Substitutions in an antibody Fv directed at HUA2

The target is ENHANCER OF AG-4 protein 2 (HUA2) from Arabidopsis thaliana.

Target sequence: EAAISRDAFEGMLETLSRTRESIGRATRLAIDCAKYGLASEVVELLIRKLESESHFHRKVDLFFLVDSITQHSHSQKGIAGASYVPTVQAALPRLLGAAAPPGTGASDNRRKCLKVLKLWLERKVFPESLLRRYIDDIRASG

Starting Fv, with heavy and light chains each numbered sequentially: VH: QVQLVESGGGLVKPGGSLRLSCAASGFTFSDYYMSWIRQAPGKGLEWVSYISSSGSTIYYADSVKGRFTISRDNAKSSLYLQMNSLRAEDTAVYYCARESLTVEYNPWSGYFDYWGQGTLVTVSS VL: DIQMTQSPSSLSASVGDRVTITCQASQDISNYLNWYQQKPGKAPKLLIYDASNLKTGVPSRFSGSGSGTDFTFTISGLQPEDIATYYCQQYDNLPLTFGGGTKVEIK

Computed backbone of the complex, before any changes:
Amino acid sequence: EAAISRDAFEGMLETLSRTRESIGRATRLAIDCAKYGLASEVVELLIRKLESESHFHRKVDLFFLVDSITQHSHSQKGIAGASYVPTVQAALPRLLGAAAPPGTGASDNRRKCLKVLKLWLERKVFPESLLRRYIDDIRASG
Amino acid sequence: QVQLVESGGGLVKPGGSLRLSCAASGFTFSDYYMSWIRQAPGKGLEWVSYISSSGSTIYYADSVKGRFTISRDNAKSSLYLQMNSLRAEDTAVYYCARESLTVEYNPWSGYFDYWGQGTLVTVSS
Amino acid sequence: DIQMTQSPSSLSASVGDRVTITCQASQDISNYLNWYQQKPGKAPKLLIYDASNLKTGVPSRFSGSGSGTDFTFTISGLQPEDIATYYCQQYDNLPLTFGGGTKVEIK
Repeated sequence: EAAISRDAFEGMLETLSRTRESIGRATRLAIDCAKYGLASEVVELLIRKLESESHFHRKVDLFFLVDSITQHSHSQKGIAGASYVPTVQAALPRLLGAAAPPGTGASDNRRKCLKVLKLWLERKVFPESLLRRYIDDIRASG
Repeated sequence: QVQLVESGGGLVKPGGSLRLSCAASGFTFSDYYMSWIRQAPGKGLEWVSYISSSGSTIYYADSVKGRFTISRDNAKSSLYLQMNSLRAEDTAVYYCARESLTVEYNPWSGYFDYWGQGTLVTVSS
Repeated sequence: DIQMTQSPSSLSASVGDRVTITCQASQDISNYLNWYQQKPGKAPKLLIYDASNLKTGVPSRFSGSGSGTDFTFTISGLQPEDIATYYCQQYDNLPLTFGGGTKVEIK
């Protein structure tokens, strides 16, 4: 069951698109994976997909999936082992480094990632000092 | 056929409360993000509140934050807006709107492919 | 908040005329802009999404263009049933905001 859930999520990432339907389906699969203790594996898959992705618009698709998973996890009550929040927090340097790189080709990426970070700040998803540092870093790189 | 039917509007004094309902049919309600949008008489459209398909993500316009509560019951295909501490400036037709499942996901986004007929809320002494 | 400045606030035109409405965002919103039609006494109806995409079933005389901060909505041959108020709406950032509306009337 754990391997089936992971394989389904990995397959979903191959066809992920920036639609409510696609992001929603992938989010549900990620939440299923977390109930088998696979949150770290899911986040590592997302990091690797982001780092290997050559198209800037696809990087945004993947980062919006990270946001969807994170917000669903943040709104849940339950056992910490089912939460994506700590795992995503630890991965933010790699996630943002891949999703919002410096350079003129990624200005839209940086703008969208900044808006997500500001939403996370407003909703207190992660510690304030951490989010402000990442926001400042992205602003400095553009 | 997609239908959204609002109810619960009426006349209420300042400081009062009303609860609006929106009954949905003709589509899988639990798949869709929903919003309340209002229009004061003779004025433009103002977005009020947004709720995700599962109910896990909720946003409010600053003008209603702390006074209004959006909720949904997916088993009943219904959307709600609890309005407390009502003010004269809350007077408006309130529309229930379905966000399209369409082309693009945006964590804070919505465009509204179907709207209900609206229900009038009048806040007056 | 992203301000949406829509102009003109009203216009009168003859049947068959080309009508143009503009919408300016206070910041870059990419193509995340929609156009709605609201006939008197009715709820708004989505016509155009993502600046230029015509919703299924909307007549081809309606069109939209633009990106960034400047957007245009056009009716290429105004019909009597097009009497309505038209609104732009951005969805790049919360709160979702609408333009002030453009009331279109027949001369």

Every structure described here, and every gain, loss or lack of change in binding, is a computational estimate and not a measurement.

With heavy Thr57→Tyr/light Ser30→Glu/light Leu94→Arg, affinity for the target will probably increase greatly. The starting Fv has no reliably modelled pose, so there are no old contacts to compare. Heavy Tyr57 lies against target His74 and Arg123 and hydrogen-bonds to His74 and the backbone of target Gln71. Light Glu30 forms a salt bridge with target Arg111, and light Arg94 forms one with target Glu122, although each also sits near a like charge on the target (Asp108 and Arg123, respectively). The three substitutions arrive together, so none can take sole credit. This variant becomes the incumbent, the design on which the next is built.

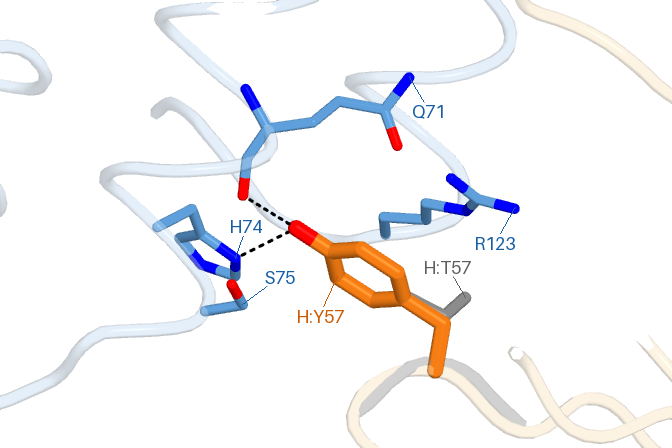
Heavy Thr57→Tyr near target Gln71, His74, Ser75 and Arg123, with the old binder laid onto the new pose, the old side chain gray, the new one orange and target residues blue. Each close-up shows one of several predicted models, with close polar atoms joined by dashes; the text follows the consensus of the predictions, so the two can differ.

Predicted affinity for the heavy Pro107→Tyr variant falls sharply. The proline, in CDR-H3, rests on target Phe64. Tyrosine instead hydrogen-bonds to target Asp67 and the Ser68 backbone and touches target Gln71 and Leu119. However, the pose shifts, and heavy Tyr33 and Tyr50 lose their hydrogen bonds to the target's Glu122 and Arg123 patch. The larger residue seems to gain local contacts at the expense of the overall fit. Proline stays.

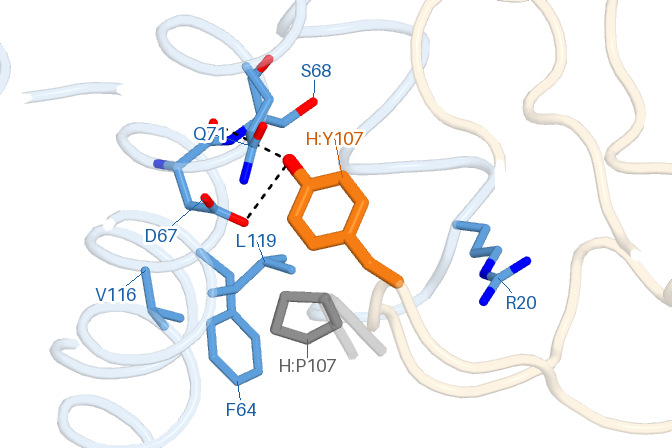
Heavy Pro107→Tyr among target Phe64, Asp67, Ser68, Gln71 and Leu119.

Heavy Tyr57→Thr/light Glu30→Ser/light Asn93→Asp is predicted to weaken binding severely. Heavy Thr57 still touches target Arg123 but no longer reaches Gln71 or His74. Light Ser30 only grazes target Arg111, which now pairs with light Asp92, and light Asp93 gains just a marginal contact with target Lys115. Removal of the aromatic ring and the glutamate is a plausible cause, but the effects cannot be separated. The incumbent stands.

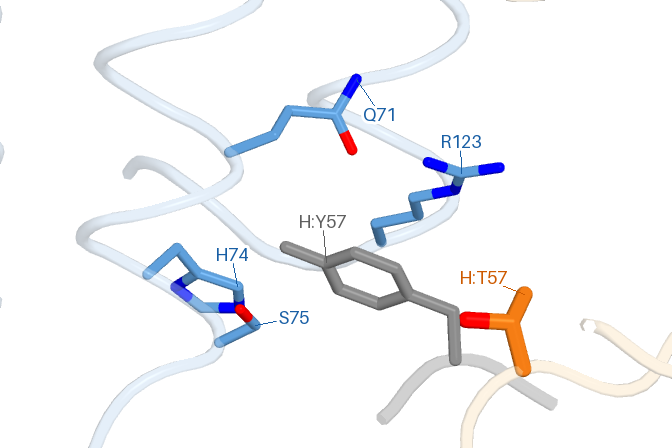
Heavy Tyr57→Thr beside target Gln71, His74, Ser75 and Arg123.

For heavy Val103→Arg/heavy Ser109→Ala, the computed effect on binding is roughly neutral. Valine and arginine both touch target Thr19 and form a main-chain hydrogen bond with target Arg20, a bond that needs no particular side chain. Heavy position 109 has no lasting target contact in either form. Elsewhere, light Glu30 gains salt bridges while heavy Tyr33 loses its hydrogen bond to target Arg123. The variant is set aside.

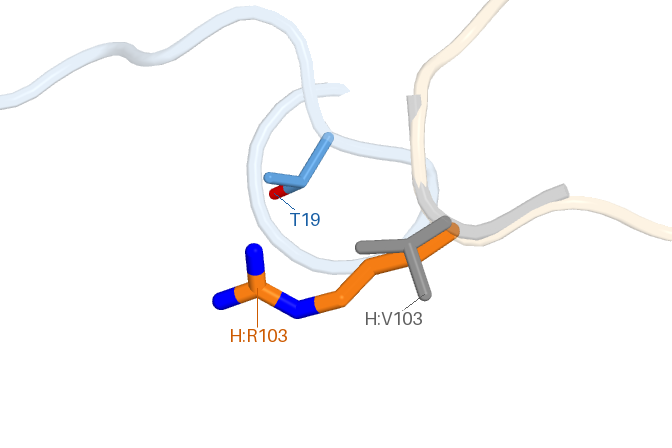
Heavy Val103→Arg beside target Thr19.

The next variant carries heavy Ser35→His/light Leu96→Phe, and it is modelled as a tighter binder than the incumbent. Neither position, in CDR-H1 and CDR-L3 respectively, makes steady contact with the target before or after. Heavy Thr102 gains a hydrogen bond to target Arg20, and heavy Pro107 loses contact with target Phe64. An indirect effect on loop shape is possible, but the contacts do not establish it. Both substitutions enter the incumbent.

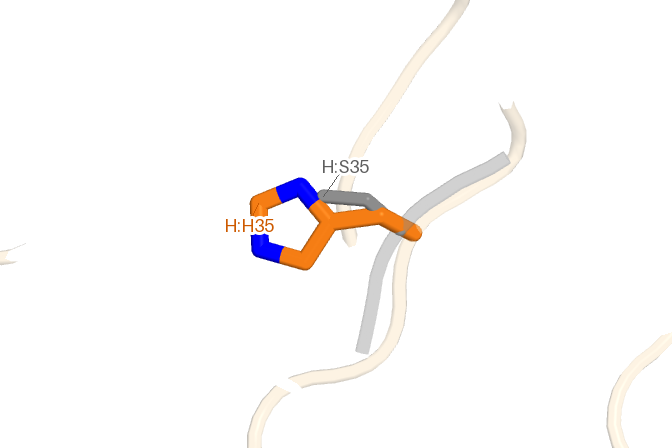
Heavy Ser35→His, with no target residue near enough to be drawn.

With heavy Val103→Arg/heavy Ser109→Ala/light Glu30→Tyr, affinity will probably stay about where it is. Heavy Arg103 keeps the main-chain bond to target Arg20 and touches target Thr19, while heavy Ala109 remains off the interface. Light Tyr30 gives up the salt bridge but still lies against target Arg111, which suggests that a charge is dispensable here. Heavy Trp108 gains contact with target Val116, and heavy Glu104 loses its salt bridge to target Arg18. Nothing is carried forward.

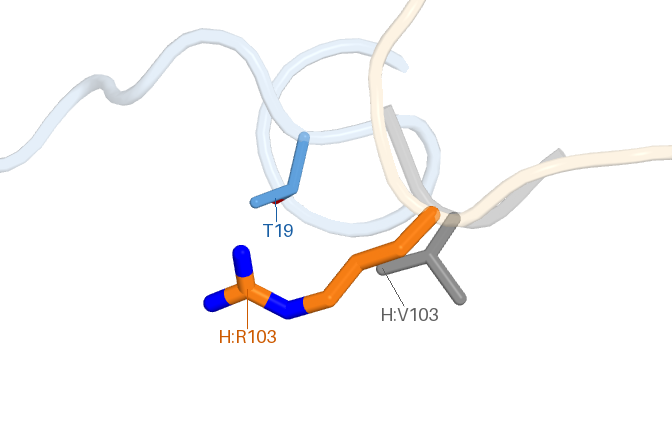
Heavy Val103→Arg, shown with target Thr19.

Predicted affinity for heavy Val103→Arg alone is essentially unchanged. Both residues hold target Arg20 backbone to backbone, so the side chain appears to matter little. The incumbent keeps valine.

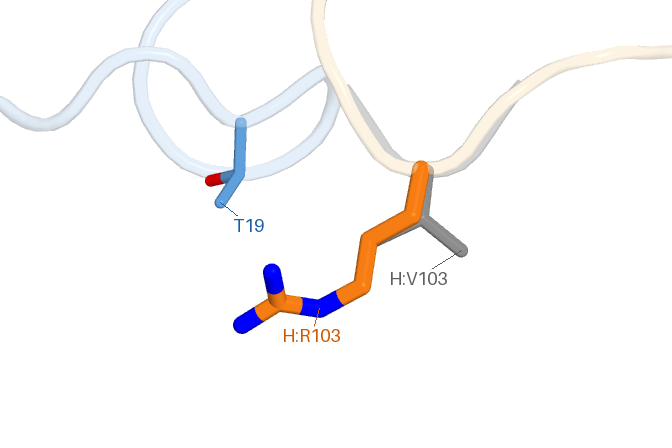
Target Thr19 and the heavy Val103→Arg substitution.

Light Asn93→Gln has no appreciable effect on computed binding. The longer amide, like the shorter one, only brushes target Lys115. Contacts gained elsewhere, such as heavy Pro107 against target Phe64, come with losses, such as the hydrogen bond from heavy Ser56 to target Ser75. Asparagine is retained.

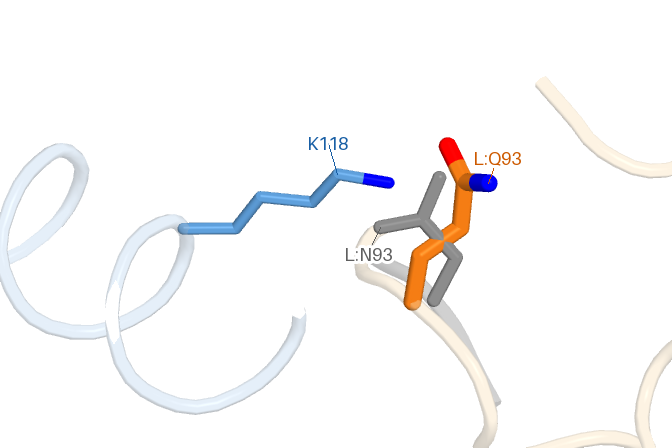
Light Asn93→Gln near target Lys118.

For heavy Val103→Arg/heavy Ser109→Ala/light Phe96→Leu, the predicted effect is slightly favorable. Heavy Arg103 preserves the backbone bond to target Arg20, and the other two positions stay out of steady contact, so the contacts do not explain the small gain. The variant becomes the incumbent. With light Leu96 restored, it differs from the earlier neutral heavy Val103→Arg/heavy Ser109→Ala variant only by heavy His35, which suggests that the histidine helps.

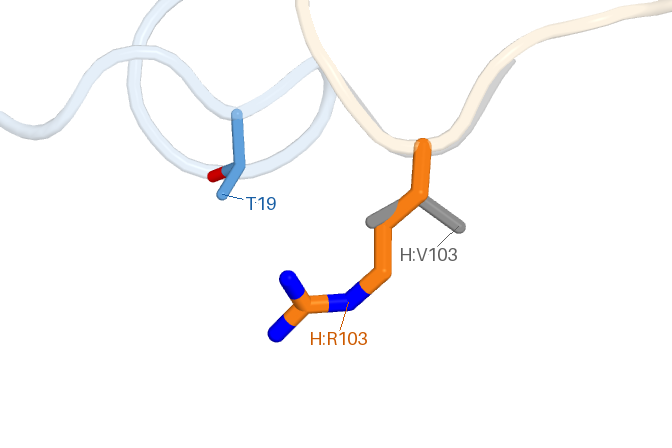
Heavy Val103→Arg next to target Thr19.

Heavy Asp31→Tyr/light Asn93→Asp gives a binder modelled to be about as tight as the incumbent. Heavy position 31, in CDR-H1, has no persistent target contact as either residue, and light position 93 merely loses its faint touch on target Lys115. Both appear peripheral, and neither substitution is kept.

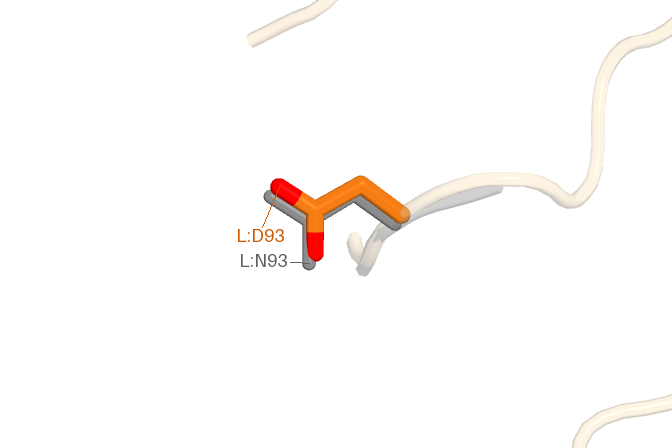
Light Asn93→Asp, with no target residue close enough to appear.

With light Glu30→Tyr/light Asn93→Asp, affinity is expected to hold roughly level. Light Tyr30 trades the salt bridge with target Arg111 for packing against it, and removes an acid from the vicinity of target Asp108. Aromatic rings commonly sit well against arginine, so the exchange may be an even one. Light Asp93 leaves target Lys115 and pairs with target Lys118, while heavy Pro107 loses contact with target Asp67. The incumbent is unchanged.

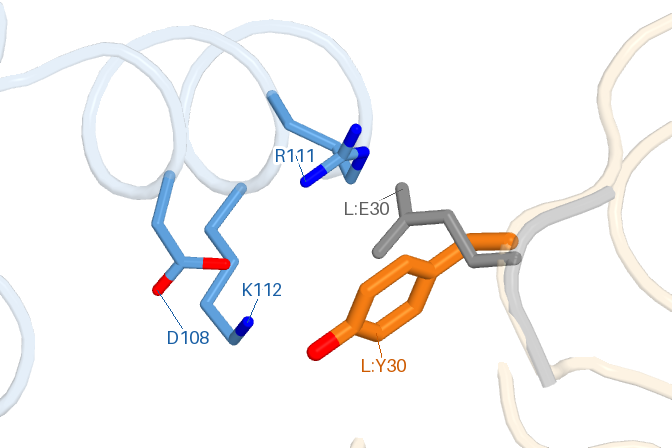
Light Glu30→Tyr with target Asp108, Arg111 and Lys112.

Predicted affinity for the light Arg94→Asn variant goes down. Asparagine still touches target Glu122 and hydrogen-bonds to it, but cannot form the salt bridge. Heavy Tyr50 also loses its hydrogen bonds to target Glu122 and Arg123. This single substitution indicates that arginine is worth having despite the nearby positive charge of target Arg123, probably for both its ion pair and its support of neighboring contacts. Arginine stays.

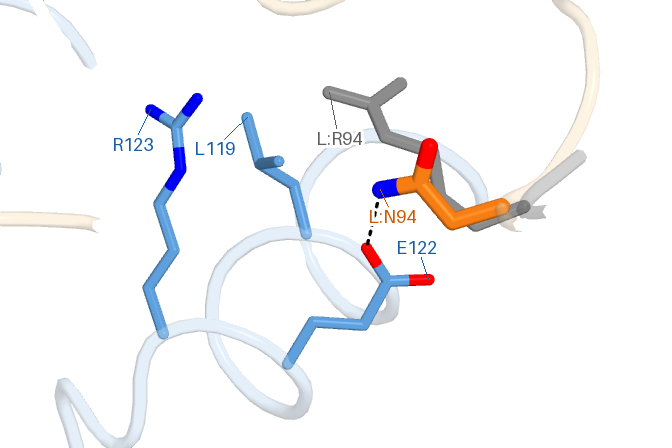
Light Arg94→Asn facing target Leu119, Glu122 and Arg123.

Heavy Asp31→Glu/heavy Ser100→Thr/light Asn93→Asp leaves modelled binding much the same. The heavy substitutions are conservative, and neither site steadily touches the target before or after. Light Asp93 again replaces a glancing contact with target Lys115 by a salt bridge to target Lys118. Ion pairs at an interface rim often yield little because water competes for both partners, which may apply here. The variant is not adopted.

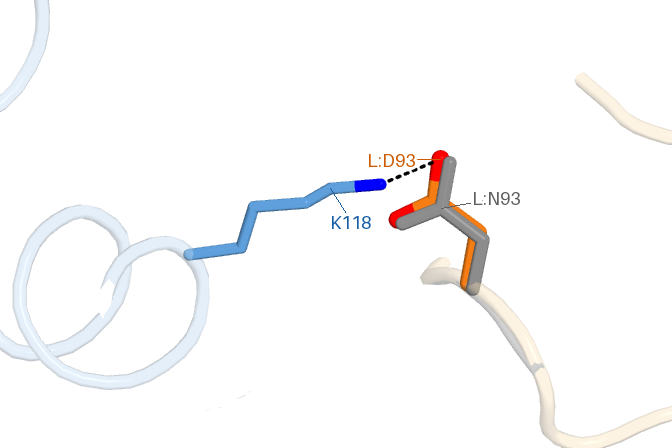
Light Asn93→Asp beside target Lys118.

For heavy Tyr57→Arg/heavy Glu104→Arg, the computed effect is strongly unfavorable. Heavy Arg57 hydrogen-bonds to target Gln71, but loses the tyrosine's hold on target His74 and Ser75 and brings a positive charge close to target Arg123. Heavy Arg104 replaces a salt bridge to target Arg18 with a like charge near both Arg18 and target Lys112. Heavy Tyr33 and Tyr50 lose hydrogen bonds as well. Repulsion from these basic patches is a likely cause, though the share of each substitution is unknown. The incumbent stands.

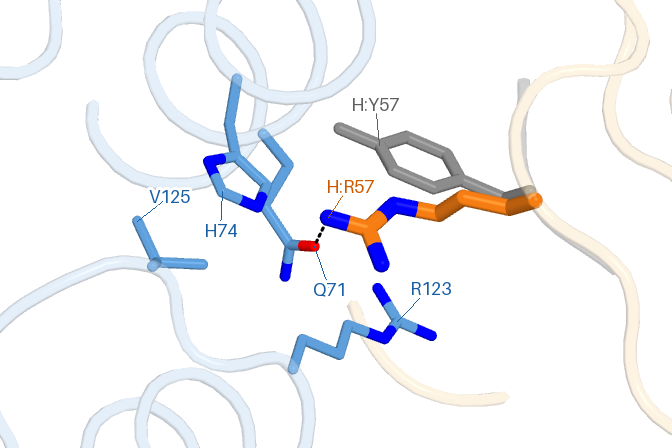
Heavy Tyr57→Arg near target Gln71, His74, Arg123 and Val125, with the old binder laid onto the new pose.

The best design overall carries heavy Ser35→His/Thr57→Tyr/Val103→Arg/Ser109→Ala and light Ser30→Glu/Leu94→Arg. It is predicted to bind far better than the starting Fv, and its interface is modelled with confidence.

Its sequence is: VH: QVQLVESGGGLVKPGGSLRLSCAASGFTFSDYYMHWIRQAPGKGLEWVSYISSSGSYIYYADSVKGRFTISRDNAKSSLYLQMNSLRAEDTAVYYCARESLTREYNPWAGYFDYWGQGTLVTVSS VL: DIQMTQSPSSLSASVGDRVTITCQASQDIENYLNWYQQKPGKAPKLLIYDASNLKTGVPSRFSGSGSGTDFTFTISGLQPEDIATYYCQQYDNRPLTFGGGTKVEIK

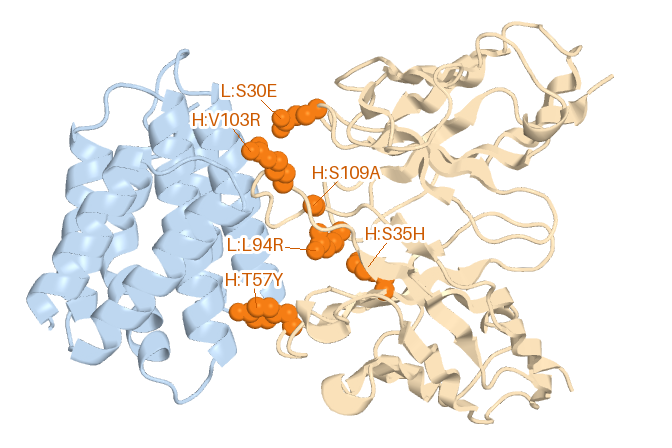
The whole final complex, with the target pale blue, the binder pale orange and side chains that differ from the start as orange spheres.

The predictions favor a binder that meets this largely basic surface with aromatic rings and well-placed charges. Tyrosines at heavy 33, 50, 57 and 59 cover the patch formed by target His74, Ser75, Glu122 and Arg123, and arginine at light 94 pairs with the acidic Glu122. In CDR-H3, heavy Glu104 pairs with target Arg18, the main chain of heavy 102, 103 and 105 bonds to target Arg20 and Arg18, and heavy Tyr105 and Trp108 rest on target Phe64, with a compact proline at heavy 107. Light Asp92 pairs with target Lys115, and light 30 can meet target Arg111 with either glutamate or tyrosine. Several of these positions are never varied, so their roles rest on the modelled structure alone.

Histidine at heavy 35 appears to help indirectly, while heavy 31, 100, 103 and 109 and light 93 tolerate the substitutions tried. The predictions disfavor a bulky tyrosine at heavy 107, a neutral asparagine at light 94, and the combinations that shorten heavy 57 and light 30 or place arginines at heavy 57 and 104, next to the target's own positive charges.